Refining a nanobody against a Streptomyces RelE/ParE family toxin

The starting design is a 117-residue nanobody, and its target is a Streptomyces RelE/ParE family toxin from a type II toxin-antitoxin system, or possibly one domain of that toxin.

Target sequence: MYKLRYSPPVEAVWDSLPDQARDEFTRAIAAACDDPWKHTKPRGEDPRDVRRILHLQHTVAGLLIMEAATFGRIYVDSLDYLS

Starting nanobody: QVQLAESGGGLVQPGGSLRLSCSASGGLSGLIMLGWYRQAPGKQRELVASINGVDPGTTNYADSVKGRFTISRDNVEKRVYLEMNNLKPEDTAVYYCNADRVFSEYWGQGTQVTVSS

Predicted structure:
Amino acid sequence: MYKLRYSPPVEAVWDSLPDQARDEFTRAIAAACDDPWKHTKPRGEDPRDVRRILHLQHTVAGLLIMEAATFGRIYVDSLDYLS
Amino acid sequence: QVQLAESGGGLVQPGGSLRLSCSASGGLSGLIMLGWYRQAPGKQRELVASINGVDPGTTNYADSVKGRFTISRDNVEKRVYLEMNNLKPEDTAVYYCNADRVFSEYWGQGTQVTVSS
Repeated sequence: MYKLRYSPPVEAVWDSLPDQARDEFTRAIAAACDDPWKHTKPRGEDPRDVRRILHLQHTVAGLLIMEAATFGRIYVDSLDYLS
Repeated sequence: QVQLAESGGGLVQPGGSLRLSCSASGGLSGLIMLGWYRQAPGKQRELVASINGVDPGTTNYADSVKGRFTISRDNVEKRVYLEMNNLKPEDTAVYYCNADRVFSEYWGQGTQVTVSS
């Protein structure tokens, strides 16, 4: 289980998304928080790359998997609306 | 905004049971995770149990509570529950309800659970 973290620019994009794109992202990110290795693709060729891509119908997001002593985190470092 | 309120804490003997409840004003829509955390004096707040906001069949438990505690949710009544069985003195803590949306995190005020003879 991973806690979600994000940056202010990503929040601004989220605030502008239509409801359908928000609903889609919410479902996908909830699954990624349970198991990001299963529910995202690596940015490069290494399946263990902590830099992940979440490419959906309405959005694409860059994620960073961060392990910690008590909890893992998923950092959303980019979010783009695809219409 | 989501407001969380816990109930069901109290004093119980070792081996006893309690059921914690957390109500969520504003509903459960858009939540990615709901969970229970606890904090004992002098210790860091730790996860006890979590349940996926989209798929309620997906749960996670701290090793120390597996087999004894069960998290569940009721989307109609907008509540999250923690069934605590076979309670031990080391379960004594303030228990907090927690919920995440994509860009928001919410905490309840906490409910005291004390396990003592």

Residues are numbered sequentially along each chain, without an antibody numbering scheme. All structures and changes in binding here are computer predictions, and none is a laboratory measurement.

The nanobody sits across a strand and a helical surface of the target. In CDR1, I32 touches the target's L4 and A30, and M33 its M1 and K3. In CDR2, N52, V54 and T58 meet the target's helix at R27, A30 and D34. In CDR3, V102 and F103 rest on a largely nonpolar patch around the target's W14, while N98, D100 and E105 make polar contacts with its K3. Framework residues Y37 and N60 touch the target's F71 and M1, respectively.

Each variant is made from the best design so far, called the parent, and compared with it. Substitutions are always in the nanobody.

Variant 1. N52 in CDR2 hydrogen-bonds to the backbone of the target's A30. Does N52→K reduce predicted affinity? Result: Yes, predicted affinity falls. The variant has no reliable modelled position on the target. Lysine is longer and more flexible than asparagine, and probably cannot reproduce the amide's close approach to the helix backbone. The parent stays.

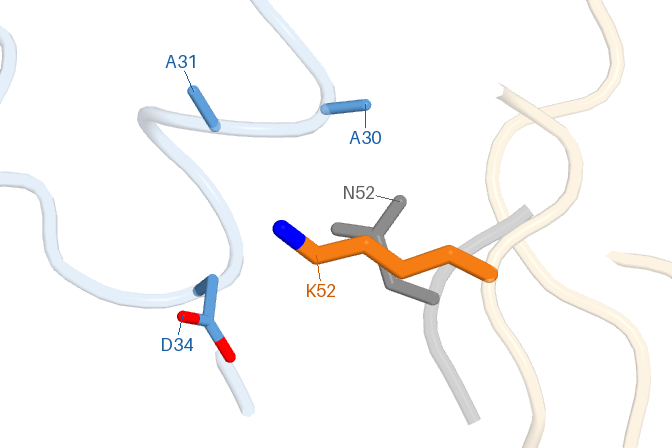
N52→K near the target's A30, A31 and D34, with the old side chain in gray, the new one in orange and target residues in blue. Each close-up shows one of several predicted models, with close polar atoms joined by dashes; the text goes by what most predictions agree on, which may be fewer bonds.

Variant 2. I32 in CDR1 lies against the target's L4 and A30, between strand and helix. Is I32→L predicted to give tighter, looser or the same binding? Result: Looser, in the prediction, and the placement becomes uncertain. Leucine matches isoleucine in size and oily character but branches one carbon further out, so shape seems to matter here. The substitution is dropped.

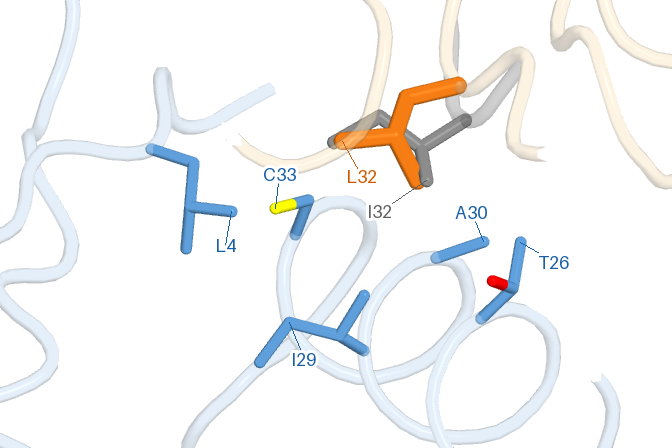
I32→L with the target's L4, T26, I29, A30 and C33.

Variant 3. G30 in CDR1 grazes the target's T26. In CDR3, D100 forms a salt bridge with the target's K3, and F103 contacts its Y6, V10, E11 and W14, with a backbone hydrogen bond to Y6. What is the predicted effect of G30→R/D100→S/F103→Y on binding? Result: Strongly negative, with no dependable model of the complex. Serine gives up a charge pair, arginine adds bulk and tyrosine adds a hydroxyl, but their effects cannot be separated here. None is kept.

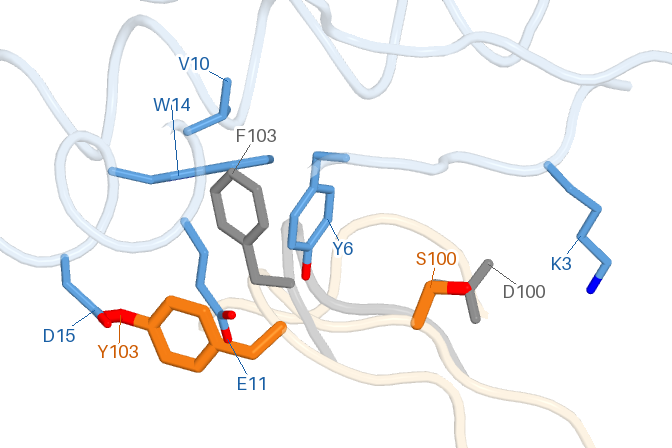
F103→Y and D100→S with the target's K3, Y6, V10, E11 and W14.

Variant 4. M33 in CDR1 rests on M1 and K3 at the start of the target chain. Is the M33→K variant expected to bind more tightly than the parent? Result: No, it is expected to bind less tightly. No trustworthy arrangement emerges, leaving the cause open. Lysine may give up some of methionine's packing without gaining a useful polar contact. Methionine stays.

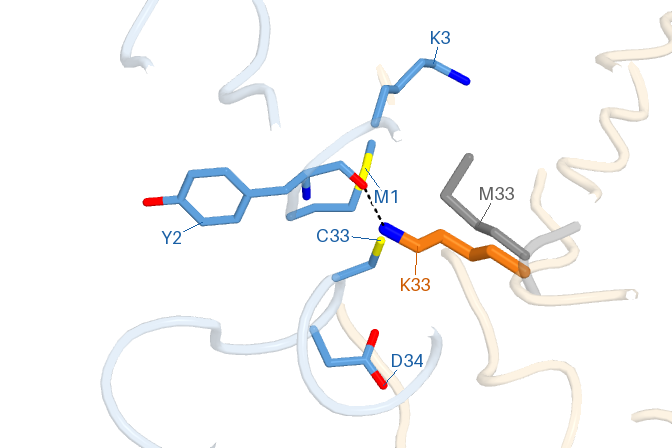
M33→K beside the target's M1, Y2 and K3.

Variant 5. I32 contacts the target's L4 and A30, N52 bonds to its A30 backbone, and F103 covers the patch around its Y6 and W14. Does I32→W/N52→L/F103→L lower predicted affinity? Result: Yes, predicted affinity drops sharply, and the nanobody cannot be placed with confidence. The variant enlarges one side chain, removes a hydrogen-bonding amide and loses an aromatic ring, any of which could contribute. The parent is unchanged.

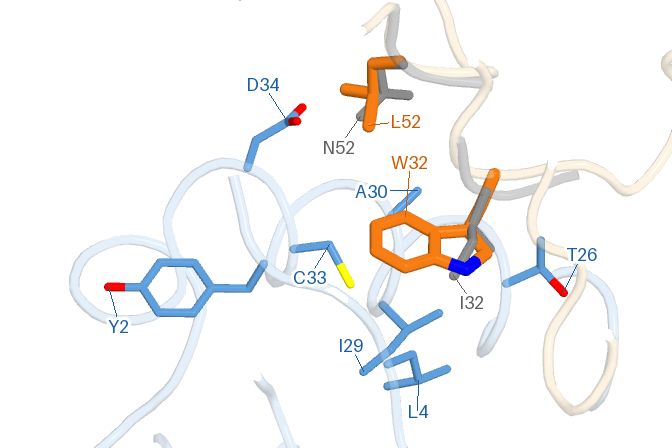
I32→W and N52→L, laid onto the earlier design's pose, near the target's L4, I29, A30 and D34.

Variant 6. I32 and F103 make the nonpolar contacts just described, and S104 in CDR3 only brushes the target's Y6. What is the predicted verdict on I32→S/F103→N/S104→V: tighter, looser or the same? Result: Much looser, as modelled, and how it would sit is unresolved. Replacing two hydrophobic side chains with smaller polar ones plausibly leaves the target's oily surface uncovered, though no single substitution can be blamed. All are discarded.

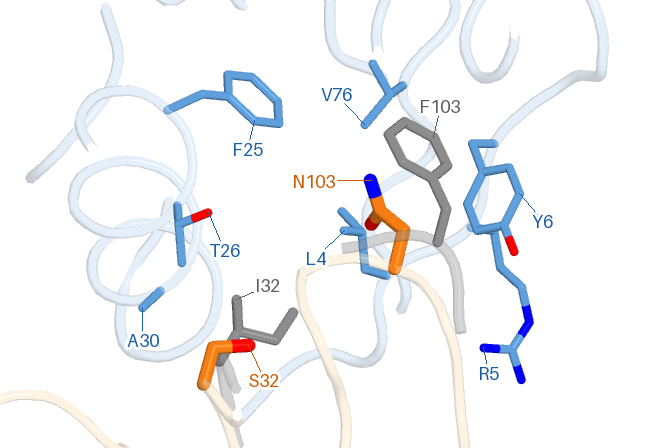
F103→N and I32→S, laid onto the earlier design's pose, near the target's L4, Y6, F25 and A30.

Variant 7. M33 touches the target's M1 and K3, T58 in CDR2 touches its D34, and D100 pairs with its K3. How is M33→R/T58→V/D100→E predicted to affect binding? Result: Positively. R33 keeps the contact with the target's M1 and adds a hydrogen bond to its Y2 backbone, despite bringing a positive charge close to K3. V58 still touches D34. E100 keeps the salt bridge and also lies against K3, while the nanobody's N98 loses its hydrogen bond to that lysine.

Arginine's broad guanidinium group may make a backbone contact that lysine could not, and the longer glutamate may help offset the neighboring positive charges. The credit belongs to the set, and all three substitutions enter the new parent.

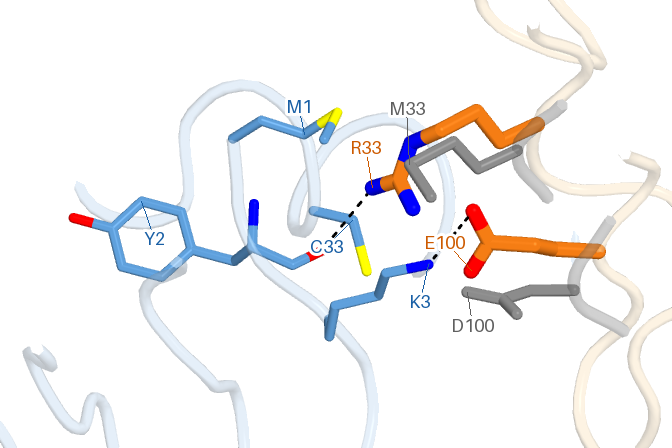
M33→R and D100→E with the target's M1, Y2 and K3.

Variant 8. In this parent, F103 nestles against the target's Y6, V10, E11 and W14. Should F103→Y alone bind more tightly than the parent, according to the model? Result: No, it is predicted to bind far less tightly, with no credible placement. Tyrosine adds only a hydroxyl, which suggests that the site has little room or no polar partner at the tip of the ring. Phenylalanine stays.

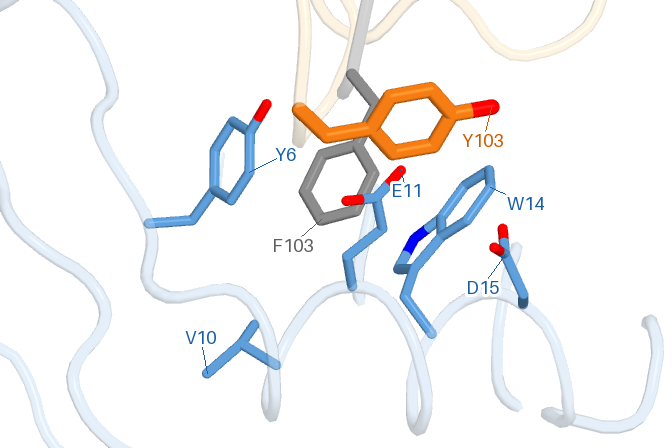
F103→Y among the target's Y6, V10, E11, W14 and D15.

Variant 9. V102 in CDR3 contacts the target's aromatic W14 and F25. Does V102→Y weaken predicted binding? Result: Yes, predicted binding is far weaker, and the model settles on no clear complex. Although aromatic rings often stack well together, tyrosine is probably too large for the space that valine occupies. It is not kept.

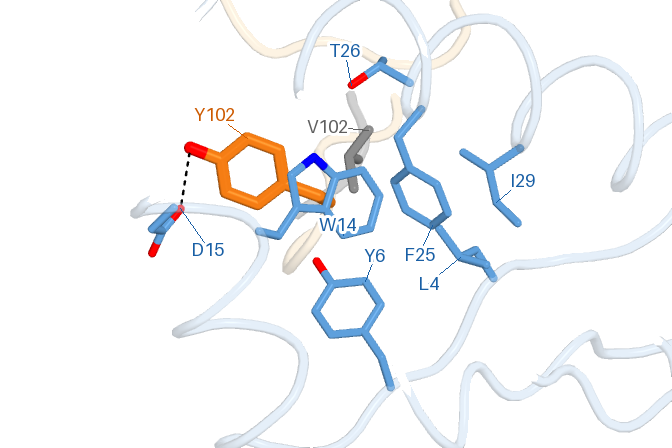
V102→Y near the target's L4, W14, F25, T26 and I29.

Variant 10. I32 still bridges the target's L4 and A30. Is the forecast for I32→T tighter, looser or unchanged binding? Result: The forecast is much looser, and the docking is uncertain. Threonine keeps isoleucine's branch close to the backbone but is shorter and polar. Taken with the leucine variant, this suggests that the site needs both the shape and the nonpolar bulk of isoleucine, which stays.

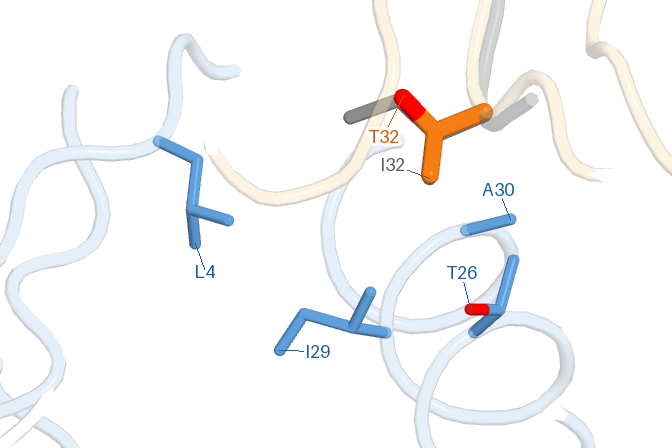
I32→T facing the target's L4, T26, I29 and A30.

Variant 11. R33 lies on the target's M1 and hydrogen-bonds to its Y2 backbone, close to the like-charged K3. What does R33→G do to predicted binding? Result: The predicted effect is negative. G33 hardly reaches M1. Elsewhere, the nanobody's Y37 gains contact with K3, S50 gains contact with M1 and N98 regains its bond to K3, but L47 leaves M1 and N52 loses a hydrogen bond to the target's D34.

Arginine's contacts seem to be worth more than relief from the charge repulsion, although this does not show that arginine alone beats methionine. R33 is retained.

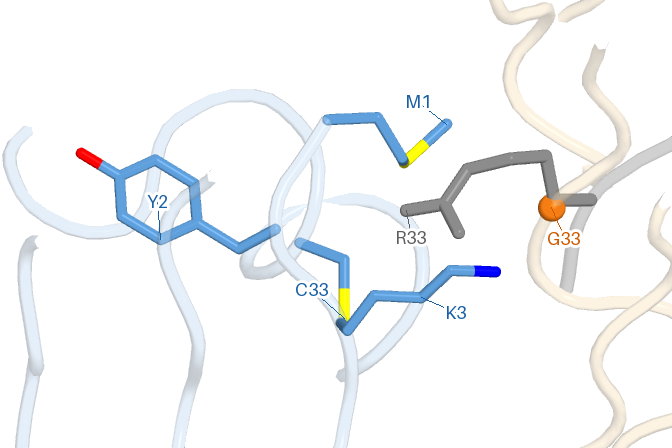
R33→G beside the target's M1, Y2 and K3.

Variant 12. N52 hydrogen-bonds to the target's A30 backbone and D34, while V102 and F103 share the patch around its W14. Is N52→R/V102→L/F103→R expected to bind more tightly than the parent? Result: No, the expectation is far weaker binding, without a well-defined complex. Burying arginine's charge where phenylalanine sat is likely to be costly, but the longer side chains at 52 and 102 could also interfere. None carries forward.

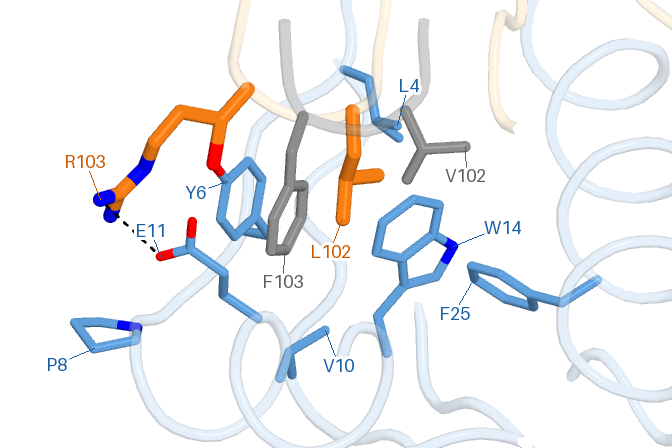
F103→R and V102→L with the target's L4, Y6, V10, W14 and F25.

Variant 13. L31 in CDR1 makes only glancing contact with the target's T26. Does L31→T reduce predicted affinity? Result: No, predicted affinity holds about steady. T31 has no consistent contact with the target, so this position appears to contribute little, unlike its neighbor I32. With no clear gain, the parent keeps leucine.

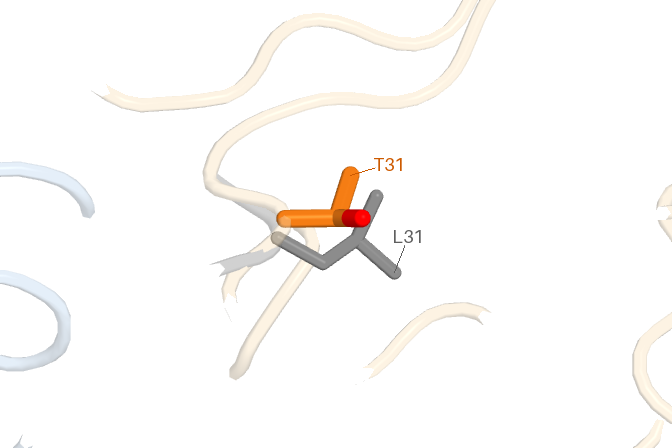
L31→T, with no target residue near enough to be drawn.

Variant 14. F103 sits against the target's Y6, V10, E11 and W14. Does F103→H come out tighter, looser or the same in the prediction? Result: Much looser, and the predicted placement is unreliable. Histidine is also flat and aromatic, but smaller and more polar. As with tyrosine, a ring alone seems insufficient, and the patch appears to prefer a wholly nonpolar one. The parent stands.

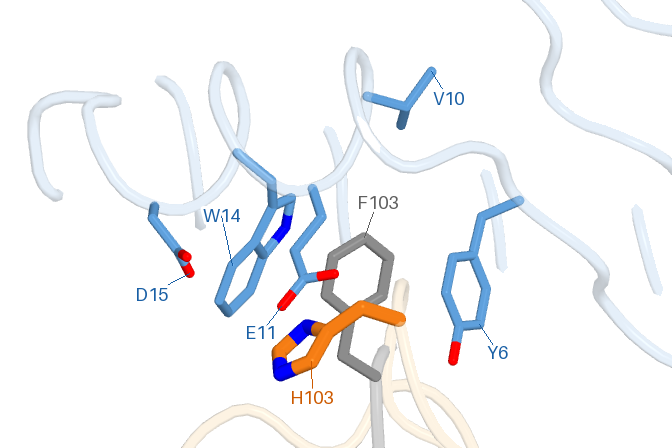
F103→H among the target's Y6, V10, E11, W14 and D15.

Variant 15. I32 spans the target's L4 and A30. What is the computed effect on binding of I32→W by itself? Result: Strongly negative, with no convincing fit to the target. Tryptophan offers plenty of nonpolar surface, but its rigid double ring probably cannot fit between strand and helix. Isoleucine remains.

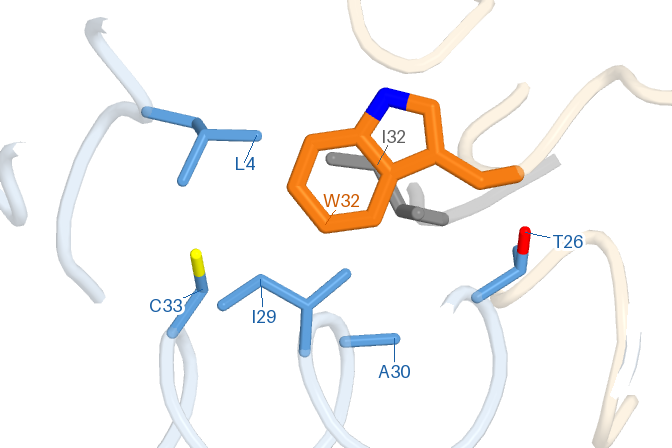
I32→W near the target's L4, T26, I29, A30 and C33.

Variant 16. V102 rests on the target's W14 and F25. Is the V102→P variant predicted to bind more tightly than the parent? Result: Yes, it is predicted to bind more tightly. P102 keeps both contacts and adds the target's T26 and I29. Next door, F103 gains contact with the target's L4 and F25 while letting go of E11.

Proline is compact and nonpolar, and it restricts the backbone, so it may hold CDR3 in a shape that seats both residues more snugly. This variant becomes the parent.

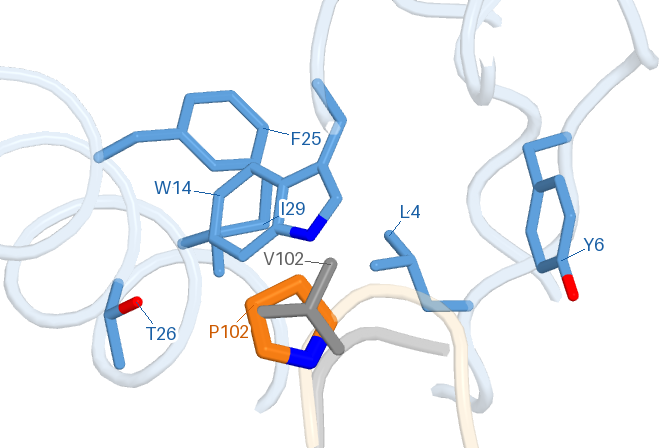
V102→P with the target's L4, W14, F25, T26 and I29.

Variant 17. P56 in CDR2 has no lasting contact with the target. Does P56→G reduce predicted affinity? Result: No, predicted affinity rises. G56 makes no lasting contact either, and the nanobody's N52 loses its hydrogen bond to the target's A30 backbone, so the contacts do not explain the gain. Glycine may let the loop relax, but that is conjecture. The substitution is kept.

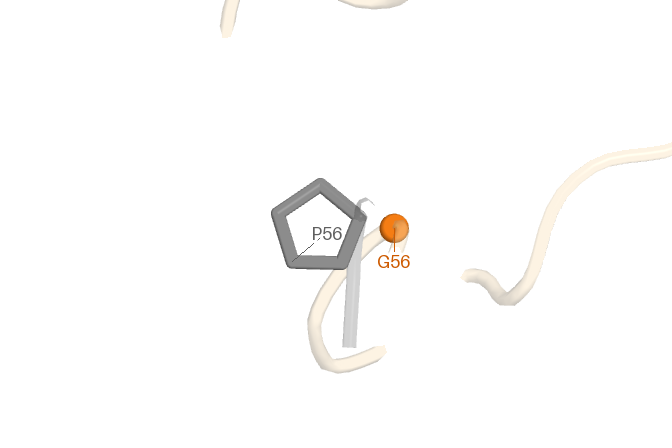
P56→G, with no target residue within drawing range.

The best design overall carries M33→R/P56→G/T58→V/D100→E/V102→P. Its predicted binding is far better than that of the starting design, though the modelled interface is only moderately certain.

Final nanobody: QVQLAESGGGLVQPGGSLRLSCSASGGLSGLIRLGWYRQAPGKQRELVASINGVDGGVTNYADSVKGRFTISRDNVEKRVYLEMNNLKPEDTAVYYCNAERPFSEYWGQGTQVTVSS

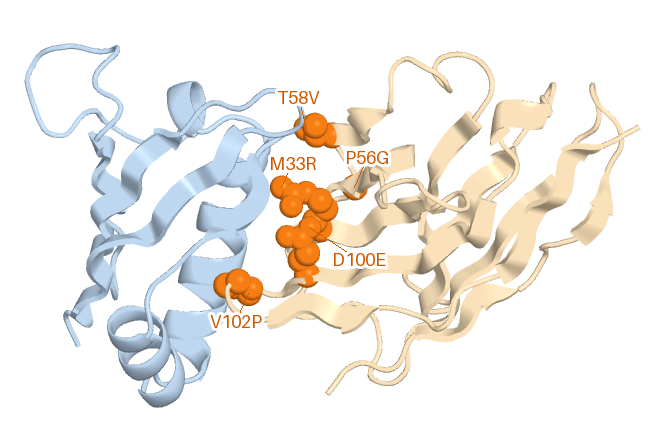
The whole final complex, with the target in pale blue, the nanobody in pale orange and side chains that differ from the start as orange spheres.

The predictions favor a close nonpolar fit to this target. At nanobody position 103 they favor phenylalanine, lying against the target's L4, Y6, V10, W14 and F25, with a backbone hydrogen bond to Y6. At 102 they favor a compact proline against the target's W14, F25, T26 and I29, and at 32 an isoleucine against its A30.

Polar contacts surround this core. In the favored design, the acidic E100 and E105 form salt bridges with the target's K3, and Y37 hydrogen-bonds to it. R33 covers the target's M1 and reaches its Y2 backbone, and the short amide of N52 bonds to its D34. Nonpolar side chains complete the interface, with L47 on the target's M1 and F71, V54 on R27 and A30, and V58 on D34. Away from direct contact, glycine is preferred to proline at 56, and 31 tolerates threonine.

The predictions argue against polar rings at 103, a bulky aromatic at 102, lysine at 52, and lysine or glycine at 33. At 32, they disfavor smaller polar and larger aromatic side chains, and even a change as modest as leucine.